Interviewer: An exposed strand edge offers backbone hydrogen bonds, but a binder must compete with water for them and suit the greasy and charged side chains nearby. That is the problem on this glycosyltransferase family 2 protein from the Klebsiella/Raoultella group.

The target is: MKAITLVVIYNKKIEDSTTIKSLLLSNYTGDLYIFNNGPSAINVSASYLELLQGKYSLINIIEDVNNRPLSTIYNDFLNAGDYDYYYLFDDDTTIPSNFFAAEQQIEYDLSLPIIVSAKSSDVVYPIVNNKVFHEREFPFNESDEVISIGSGLMVNKSLILKFEKIGLKPFDERFALYGVDYSLFRRLPFLKRAGYAVRLGISGTLHHSLSSEENHISAFRKRERLIDVMLTKLHYSRRKGPLQLLSILKTLAEHAVKSDFQNFKMLLGVCLHREHPRSTQYRNRLKNHNNIKLDKLDKLDKLDKE

The starting 63-residue minibinder is: MDDDYMYIEIQIRKDGTVKVRIYDKNGKVVKTIKSTDPDNAYDIFQFVKKLYFDLFKLSKDLR

Folding the sequences together gives this model.
Amino acid sequence: MKAITLVVIYNKKIEDSTTIKSLLLSNYTGDLYIFNNGPSAINVSASYLELLQGKYSLINIIEDVNNRPLSTIYNDFLNAGDYDYYYLFDDDTTIPSNFFAAEQQIEYDLSLPIIVSAKSSDVVYPIVNNKVFHEREFPFNESDEVISIGSGLMVNKSLILKFEKIGLKPFDERFALYGVDYSLFRRLPFLKRAGYAVRLGISGTLHHSLSSEENHISAFRKRERLIDVMLTKLHYSRRKGPLQLLSILKTLAEHAVKSDFQNFKMLLGVCLHREHPRSTQYRNRLKNHNNIKLDKLDKLDKLDKE
Amino acid sequence: MDDDYMYIEIQIRKDGTVKVRIYDKNGKVVKTIKSTDPDNAYDIFQFVKKLYFDLFKLSKDLR
Repeated sequence: MKAITLVVIYNKKIEDSTTIKSLLLSNYTGDLYIFNNGPSAINVSASYLELLQGKYSLINIIEDVNNRPLSTIYNDFLNAGDYDYYYLFDDDTTIPSNFFAAEQQIEYDLSLPIIVSAKSSDVVYPIVNNKVFHEREFPFNESDEVISIGSGLMVNKSLILKFEKIGLKPFDERFALYGVDYSLFRRLPFLKRAGYAVRLGISGTLHHSLSSEENHISAFRKRERLIDVMLTKLHYSRRKGPLQLLSILKTLAEHAVKSDFQNFKMLLGVCLHREHPRSTQYRNRLKNHNNIKLDKLDKLDKLDKE
Repeated sequence: MDDDYMYIEIQIRKDGTVKVRIYDKNGKVVKTIKSTDPDNAYDIFQFVKKLYFDLFKLSKDLR
């Protein structure tokens, strides 16, 4: 069984990532894929790099200054090679030493952990049929609606191939941060409608710090949640036709009535473009850039030992 | 301006092989740098880190 694990690093050294430290101490023996989401260049000590290099056959590090949306990071990762299993993590997850048991999950297209809040000690994910998971609900039925977060997901190659067959990416690139994880689960029904079985497994338990449980939420996070809610109404609403439109208009009107014109303008833009502004920016940058400046290449040519 | 949106991939293998790939904004490889010296991985990583900072600063200042 050939496996690869994504760790998305934000604003920290590799050795300061709880996820990477936990991986080193765990039974994980696959390849490592580290995406540095900035804001600074990725940093690691020589001794720590030697530890990683001693354990893993391949360490693949990606640095991108173009603010790549999380959905695109995930989809690019799932397309990065030819692996049997793809694991997803953020940079601050404590992974149990025996978490990795791919042979027990071979029959599932997607395996997900039970997520326990580090703060409350309550089970918070997965959400099954709009209720927090209870173990009597496993094995899942084909009709069960499951929602979870991205941390600790084990994606079988079989799921990726099923999405390819219907021409759909696993994660919705119209979302950039909030809503990205949920979009995978919201897209599973499209596979079922096309006649593909989707088998979900439980891979273990993770204790996780949840941003929704913080006492203070930054203006940035508030804006990101507003965009997520609007995009969810646009693309994954259970309400249809006039009811969907009314829900969208009500949300816009609420901001206008409160004289919150900055967020009103932003949300109106989201309605018109039907995607997160960062997804639009990233796609536009891709269209507009075909060349690399020669002076940048000359520096890298010197590294090539000529 | 036709400034690039580059990203960098650094592959570090257990056998000491280090490969750096520079991608354009469309995901096309435009340069590959390879070293097989096992002691070289950290130095290459530090050089690429410095170059990445220069590229990041230039990209941000032009936008």

How do they meet?

Designer: Every structure and change in binding here is a computed prediction, with nothing measured. The binder's first strand pairs its Ile8, Ile10 and Ile12 backbones with target Glu63, Ile61 and Ile59. Its helix lays Phe45 against target Ile42, Val44 and Ile61.

Interviewer: Does the binder mutant Met6Ala+Phe53Trp+Leu58Asp outperform the start?

Designer: Yes, it is predicted to, and becomes the incumbent, the design that receives the next edits. On the helix, Phe53 has no steady contact, whereas Trp53 lies against target Pro39, Ser40, Ala41 and Val65 and hydrogen-bonds to Glu63, which phenylalanine's ring cannot do. Asp58 adds a salt bridge to target Lys296, and Ala6 keeps the backbone bond to target Asn66. The pose also shifts, so no single edit gets the credit.

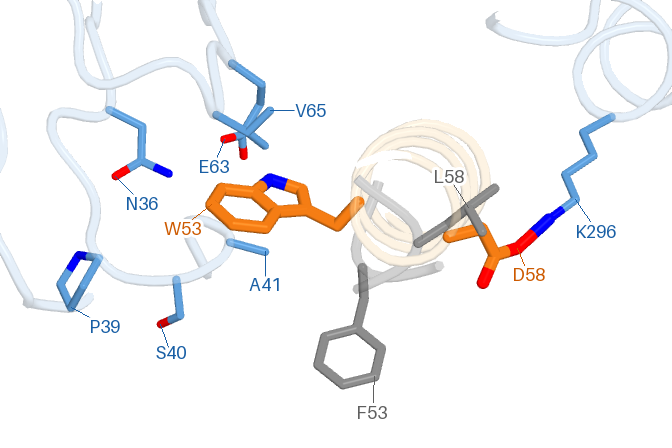
Phe53Trp and Leu58Asp near target Pro39, Glu63 and Lys296, with old side chains gray, new ones orange and target residues blue. In every panel, a dashed line is a polar contact in that particular model; the text goes by what most predictions agree on, which may be fewer bonds.

Interviewer: With Ile12Phe+Ile33Asp, does the binder hold on any differently?

Designer: Yes, its predicted hold weakens. Phe12 keeps the strand pairing and adds contact with target Ile61. On the third strand, Asp33 gives up isoleucine's packing against target Leu300 and sits near Asp301 and Asp304, so charge repulsion is a plausible cause.

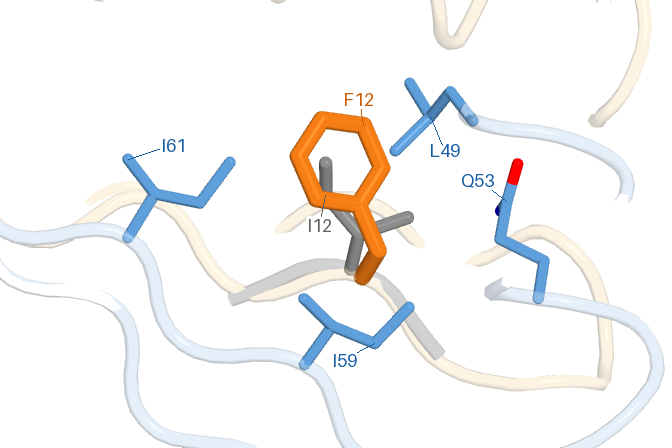
Ile12Phe with target Leu49, Gln53, Ile59 and Ile61.

Interviewer: Does Ile8Leu+Arg13Tyr bind less or more avidly than the incumbent?

Designer: More avidly, by prediction, so both edits are carried forward. These first-strand positions keep their contacts, 8 with target Glu63 and 13 with target Gln53 and Leu58, which leaves the gain unexplained locally. In the binder's opening loop, Asp4 gains a hydrogen bond to the backbone of target Lys293, and Tyr5 gains one to target Tyr282. Those may contribute.

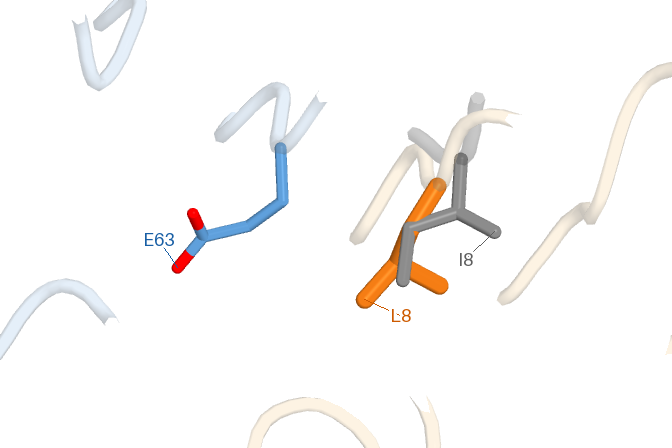
Ile8Leu beside target Glu63.

Interviewer: Does Asp2Phe+Lys31Arg+Phe47Leu outperform this new incumbent?

Designer: No, it underperforms in the model. Phe2 reaches target Leu294, and Leu47 on the helix still meets target Leu303. On the third strand, Arg31 adds a salt bridge to target Asp298 but loses lysine's packing against Leu297 and Leu300. That nonpolar contact may be worth more than an extra charge pair.

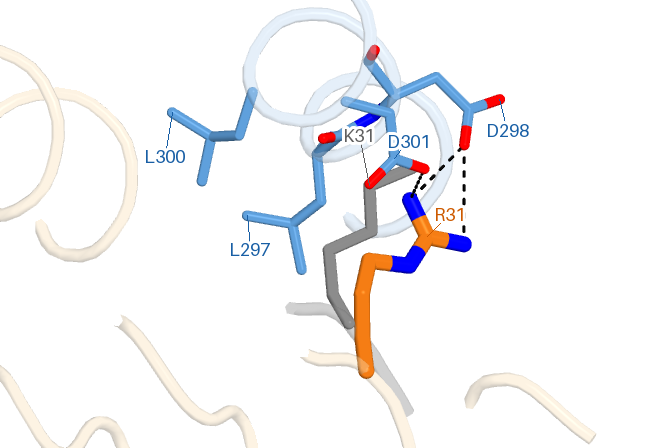
Lys31Arg among target Leu297, Asp298, Leu300 and Asp301.

Interviewer: If we swap in Glu9Asp+Gln11Phe, does the hold change?

Designer: Yes, it is predicted to loosen greatly. Asp9, one carbon shorter, still touches target Ile62 but loses the hydrogen bond to Asn60. Its strand neighbor Phe11 keeps contact with target Leu58 and now lies against Asn60. Replacing a polar partner with a ring may serve that amide poorly.

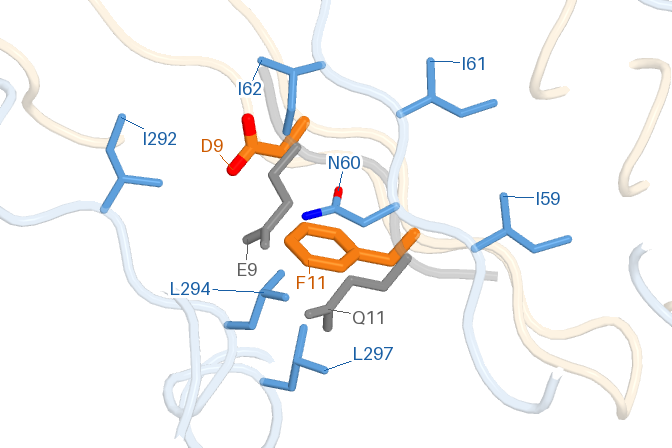
Glu9Asp and Gln11Phe with target Ile59, Asn60, Ile61 and Ile62.

Interviewer: Is Lys14Gln+Tyr52Gln+Trp53Phe a less or more avid binder?

Designer: Far less avid, as modelled. Gln14 adds loop contacts with target Gly54 and Tyr56. On the helix, Gln52 bonds to target Glu63 but loses Asp64 and Val65, while Phe53 only grazes target Ala41. The pose shifts, and losing the contacts of both large rings probably outweighs the loop's gains.

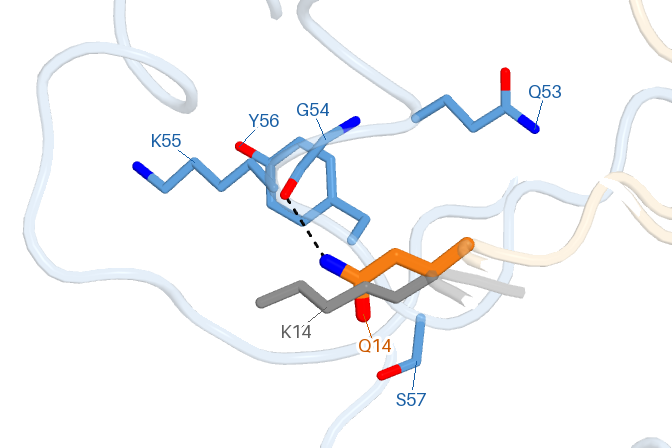
Lys14Gln beside target Gly54, Tyr56 and Ser57.

Interviewer: Does Tyr5Leu+Trp53Asn beat the incumbent at binding?

Designer: No, it is predicted to fall far short. Tyr5 hydrogen-bonds to target Asp64 and Tyr282, whereas Leu5 finds no lasting partner. Asn53 merely brushes target Ala41, apparently too small for the patch that tryptophan covers. Either loss could matter.

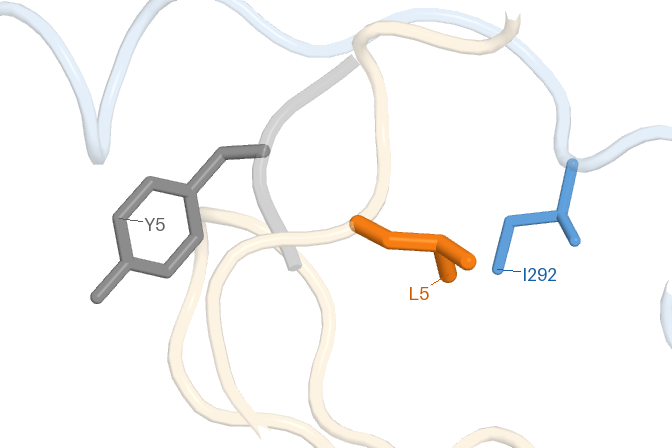
Tyr5Leu near target Ile292, with the old binder laid onto the new pose.

Interviewer: Does Ala6Ser+Gly16Glu+Asp24Trp alter the binder's grip?

Designer: Yes, the computed grip is much weaker. Ser6 keeps the backbone bond to target Asn66, second-strand Glu16 bonds to target Gln53, and loop residue 24 trades target Ile292 for Asn290 and Leu294. Binder Lys25 and Lys31 lose some packing, but the contacts don't clearly explain so large a drop.

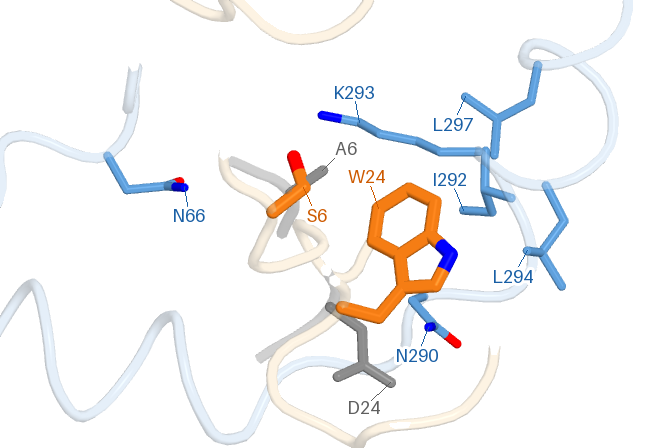
Ala6Ser and Asp24Trp with target Asn66, Asn290, Ile292 and Leu294.

Interviewer: Would Asp4Met+Ile12Glu bind less or more avidly?

Designer: Far less avidly, the prediction says, and it yields no reliable pose to inspect. In the incumbent, Asp4 bonds to the backbone of target Lys293, and Ile12 rests against target Leu49 and Gln53. A charge beside that leucine could be costly, though this is inference from the old contacts alone.

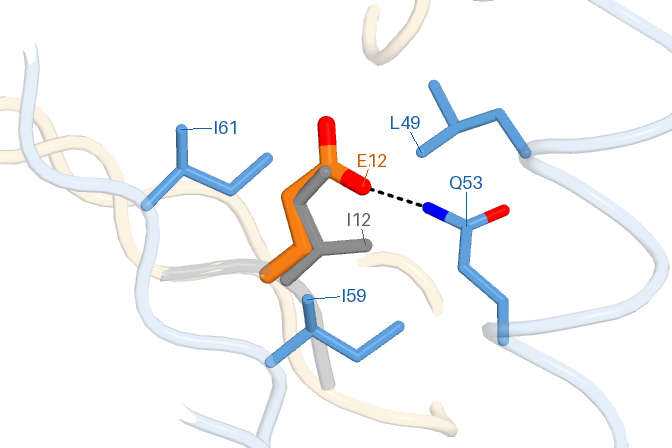
Ile12Glu with target Leu49, Gln53, Ile59 and Ile61.

Interviewer: Does Tyr5Phe+Lys25Ile+Leu55His outperform the incumbent?

Designer: No, it is expected to underperform. Phe5 loses the bonds to target Asp64 and Tyr282 and moves to Ile292, suggesting that tyrosine's hydroxyl helps place the loop. In another loop, Ile25 keeps target Leu286 but drops His289, and helix residue 55 leaves target Lys296 for Ile292.

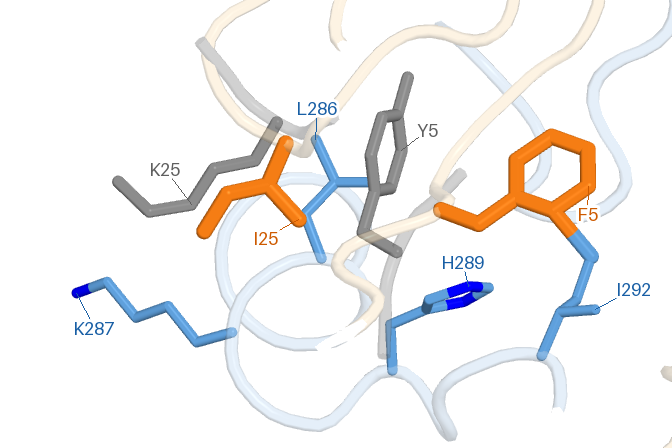
Tyr5Phe and Lys25Ile near target Leu286, His289 and Ile292, with the old binder laid onto the new pose.

Interviewer: With Tyr5Leu+Glu9Phe swapped in, is the hold any different?

Designer: Yes, the modelled hold slackens. This time Leu5 does touch the target, at Asn66, Tyr282 and Arg285, and Phe9 lies against target Tyr33, Asn60 and Ile62. Neither side chain can make its predecessor's hydrogen bonds, and packing seems not to compensate.

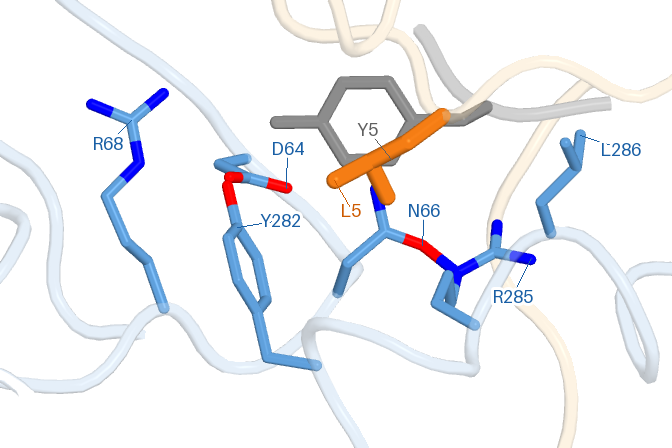
Tyr5Leu among target Asp64, Asn66, Tyr282 and Arg285.

Interviewer: And Tyr52Trp+Lys57Arg, less avid or more?

Designer: Far less, by prediction. Tyr52 lies along target Glu63, Asp64 and Val65 and bonds to the Val65 backbone, while Trp52 hardly reaches Glu63. Farther along the helix, Arg57 loses lysine's contact with target Val65. The bulkier ring, lacking a hydroxyl, may fit this spot poorly.

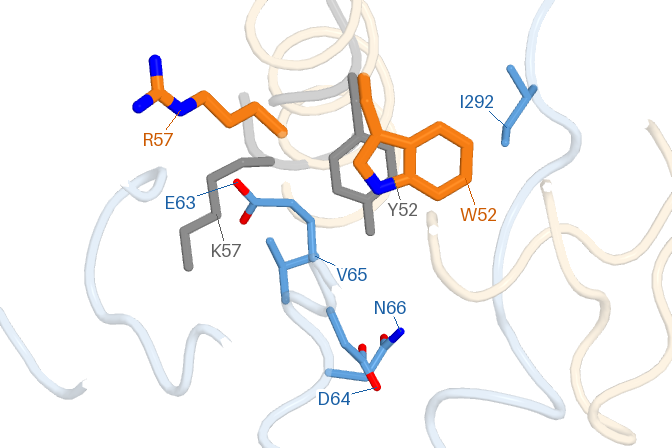
Tyr52Trp and Lys57Arg with target Glu63, Asp64 and Val65.

Interviewer: Does Leu51Glu+Tyr52Phe outdo the incumbent?

Designer: No, its computed binding is far worse. Glu51 forms a salt bridge with target Lys299 but gives up leucine's packing against Lys299 and Leu300. Phe52 only skims target Glu63. The missing hydroxyl is a likely cause, though the two helix edits cannot be separated.

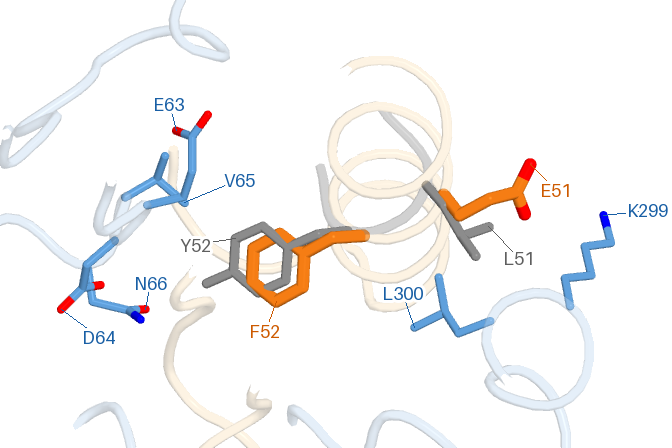
Tyr52Phe and Leu51Glu with target Glu63, Val65, Lys299 and Leu300.

Interviewer: Does Ile33Val+Tyr42Glu change how the binder holds on?

Designer: Yes, it loses much of its predicted hold. The smaller Val33 keeps target Leu300 and Asp304 but misses Leu303. On the helix, Tyr42 covers target Val44, Ser45 and Ala46 and bonds to the Val44 backbone, while Glu42 retains only Ala46. Both edits reduce packing, which may explain the loss.

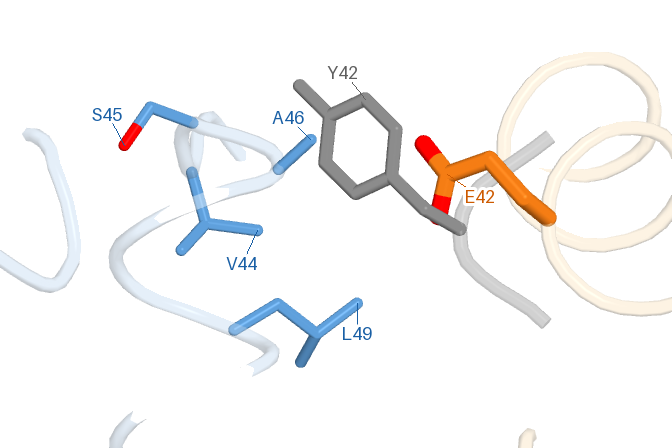
Tyr42Glu beside target Val44, Ser45, Ala46 and Leu49.

Interviewer: Which design comes out best overall?

Designer: The one carrying Met6Ala+Ile8Leu+Arg13Tyr+Phe53Trp+Leu58Asp, predicted to bind far better than the start, with a confidently modelled interface.

Its sequence is: MDDDYAYLEIQIYKDGTVKVRIYDKNGKVVKTIKSTDPDNAYDIFQFVKKLYWDLFKDSKDLR

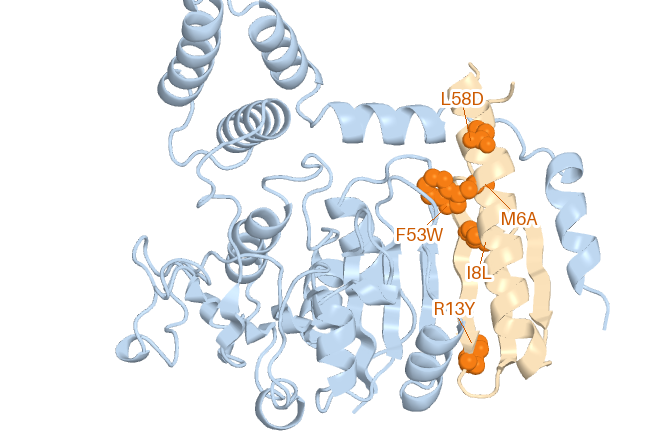
The final complex, with the target pale blue, the binder pale orange and side chains that differ from the start as orange spheres.

Interviewer: What does this target want from a binder?

Designer: The predictions favor backbone pairing from binder positions 8, 10 and 12 to the target's strand, with isoleucine at 12 and a glutamate at 9 long enough to reach target Asn60. Around that, they favor aromatic side chains that also hydrogen-bond: Trp53 to target Glu63, Tyr52 and Tyr42 to the backbones of target Val65 and Val44, and Tyr5 to target Asp64 and Tyr282. The target's Leu297, Leu300 and Leu303 appear to want nonpolar contact, supplied by binder Ile33, Leu51 and the stem of Lys31.

Because the edits come in groups, each preference is an inference. With that caution, the predictions disfavor acidic side chains at binder positions 12, 33, 42 and 51, smaller residues at 53, and replacing Tyr5 or Tyr52, even with another ring.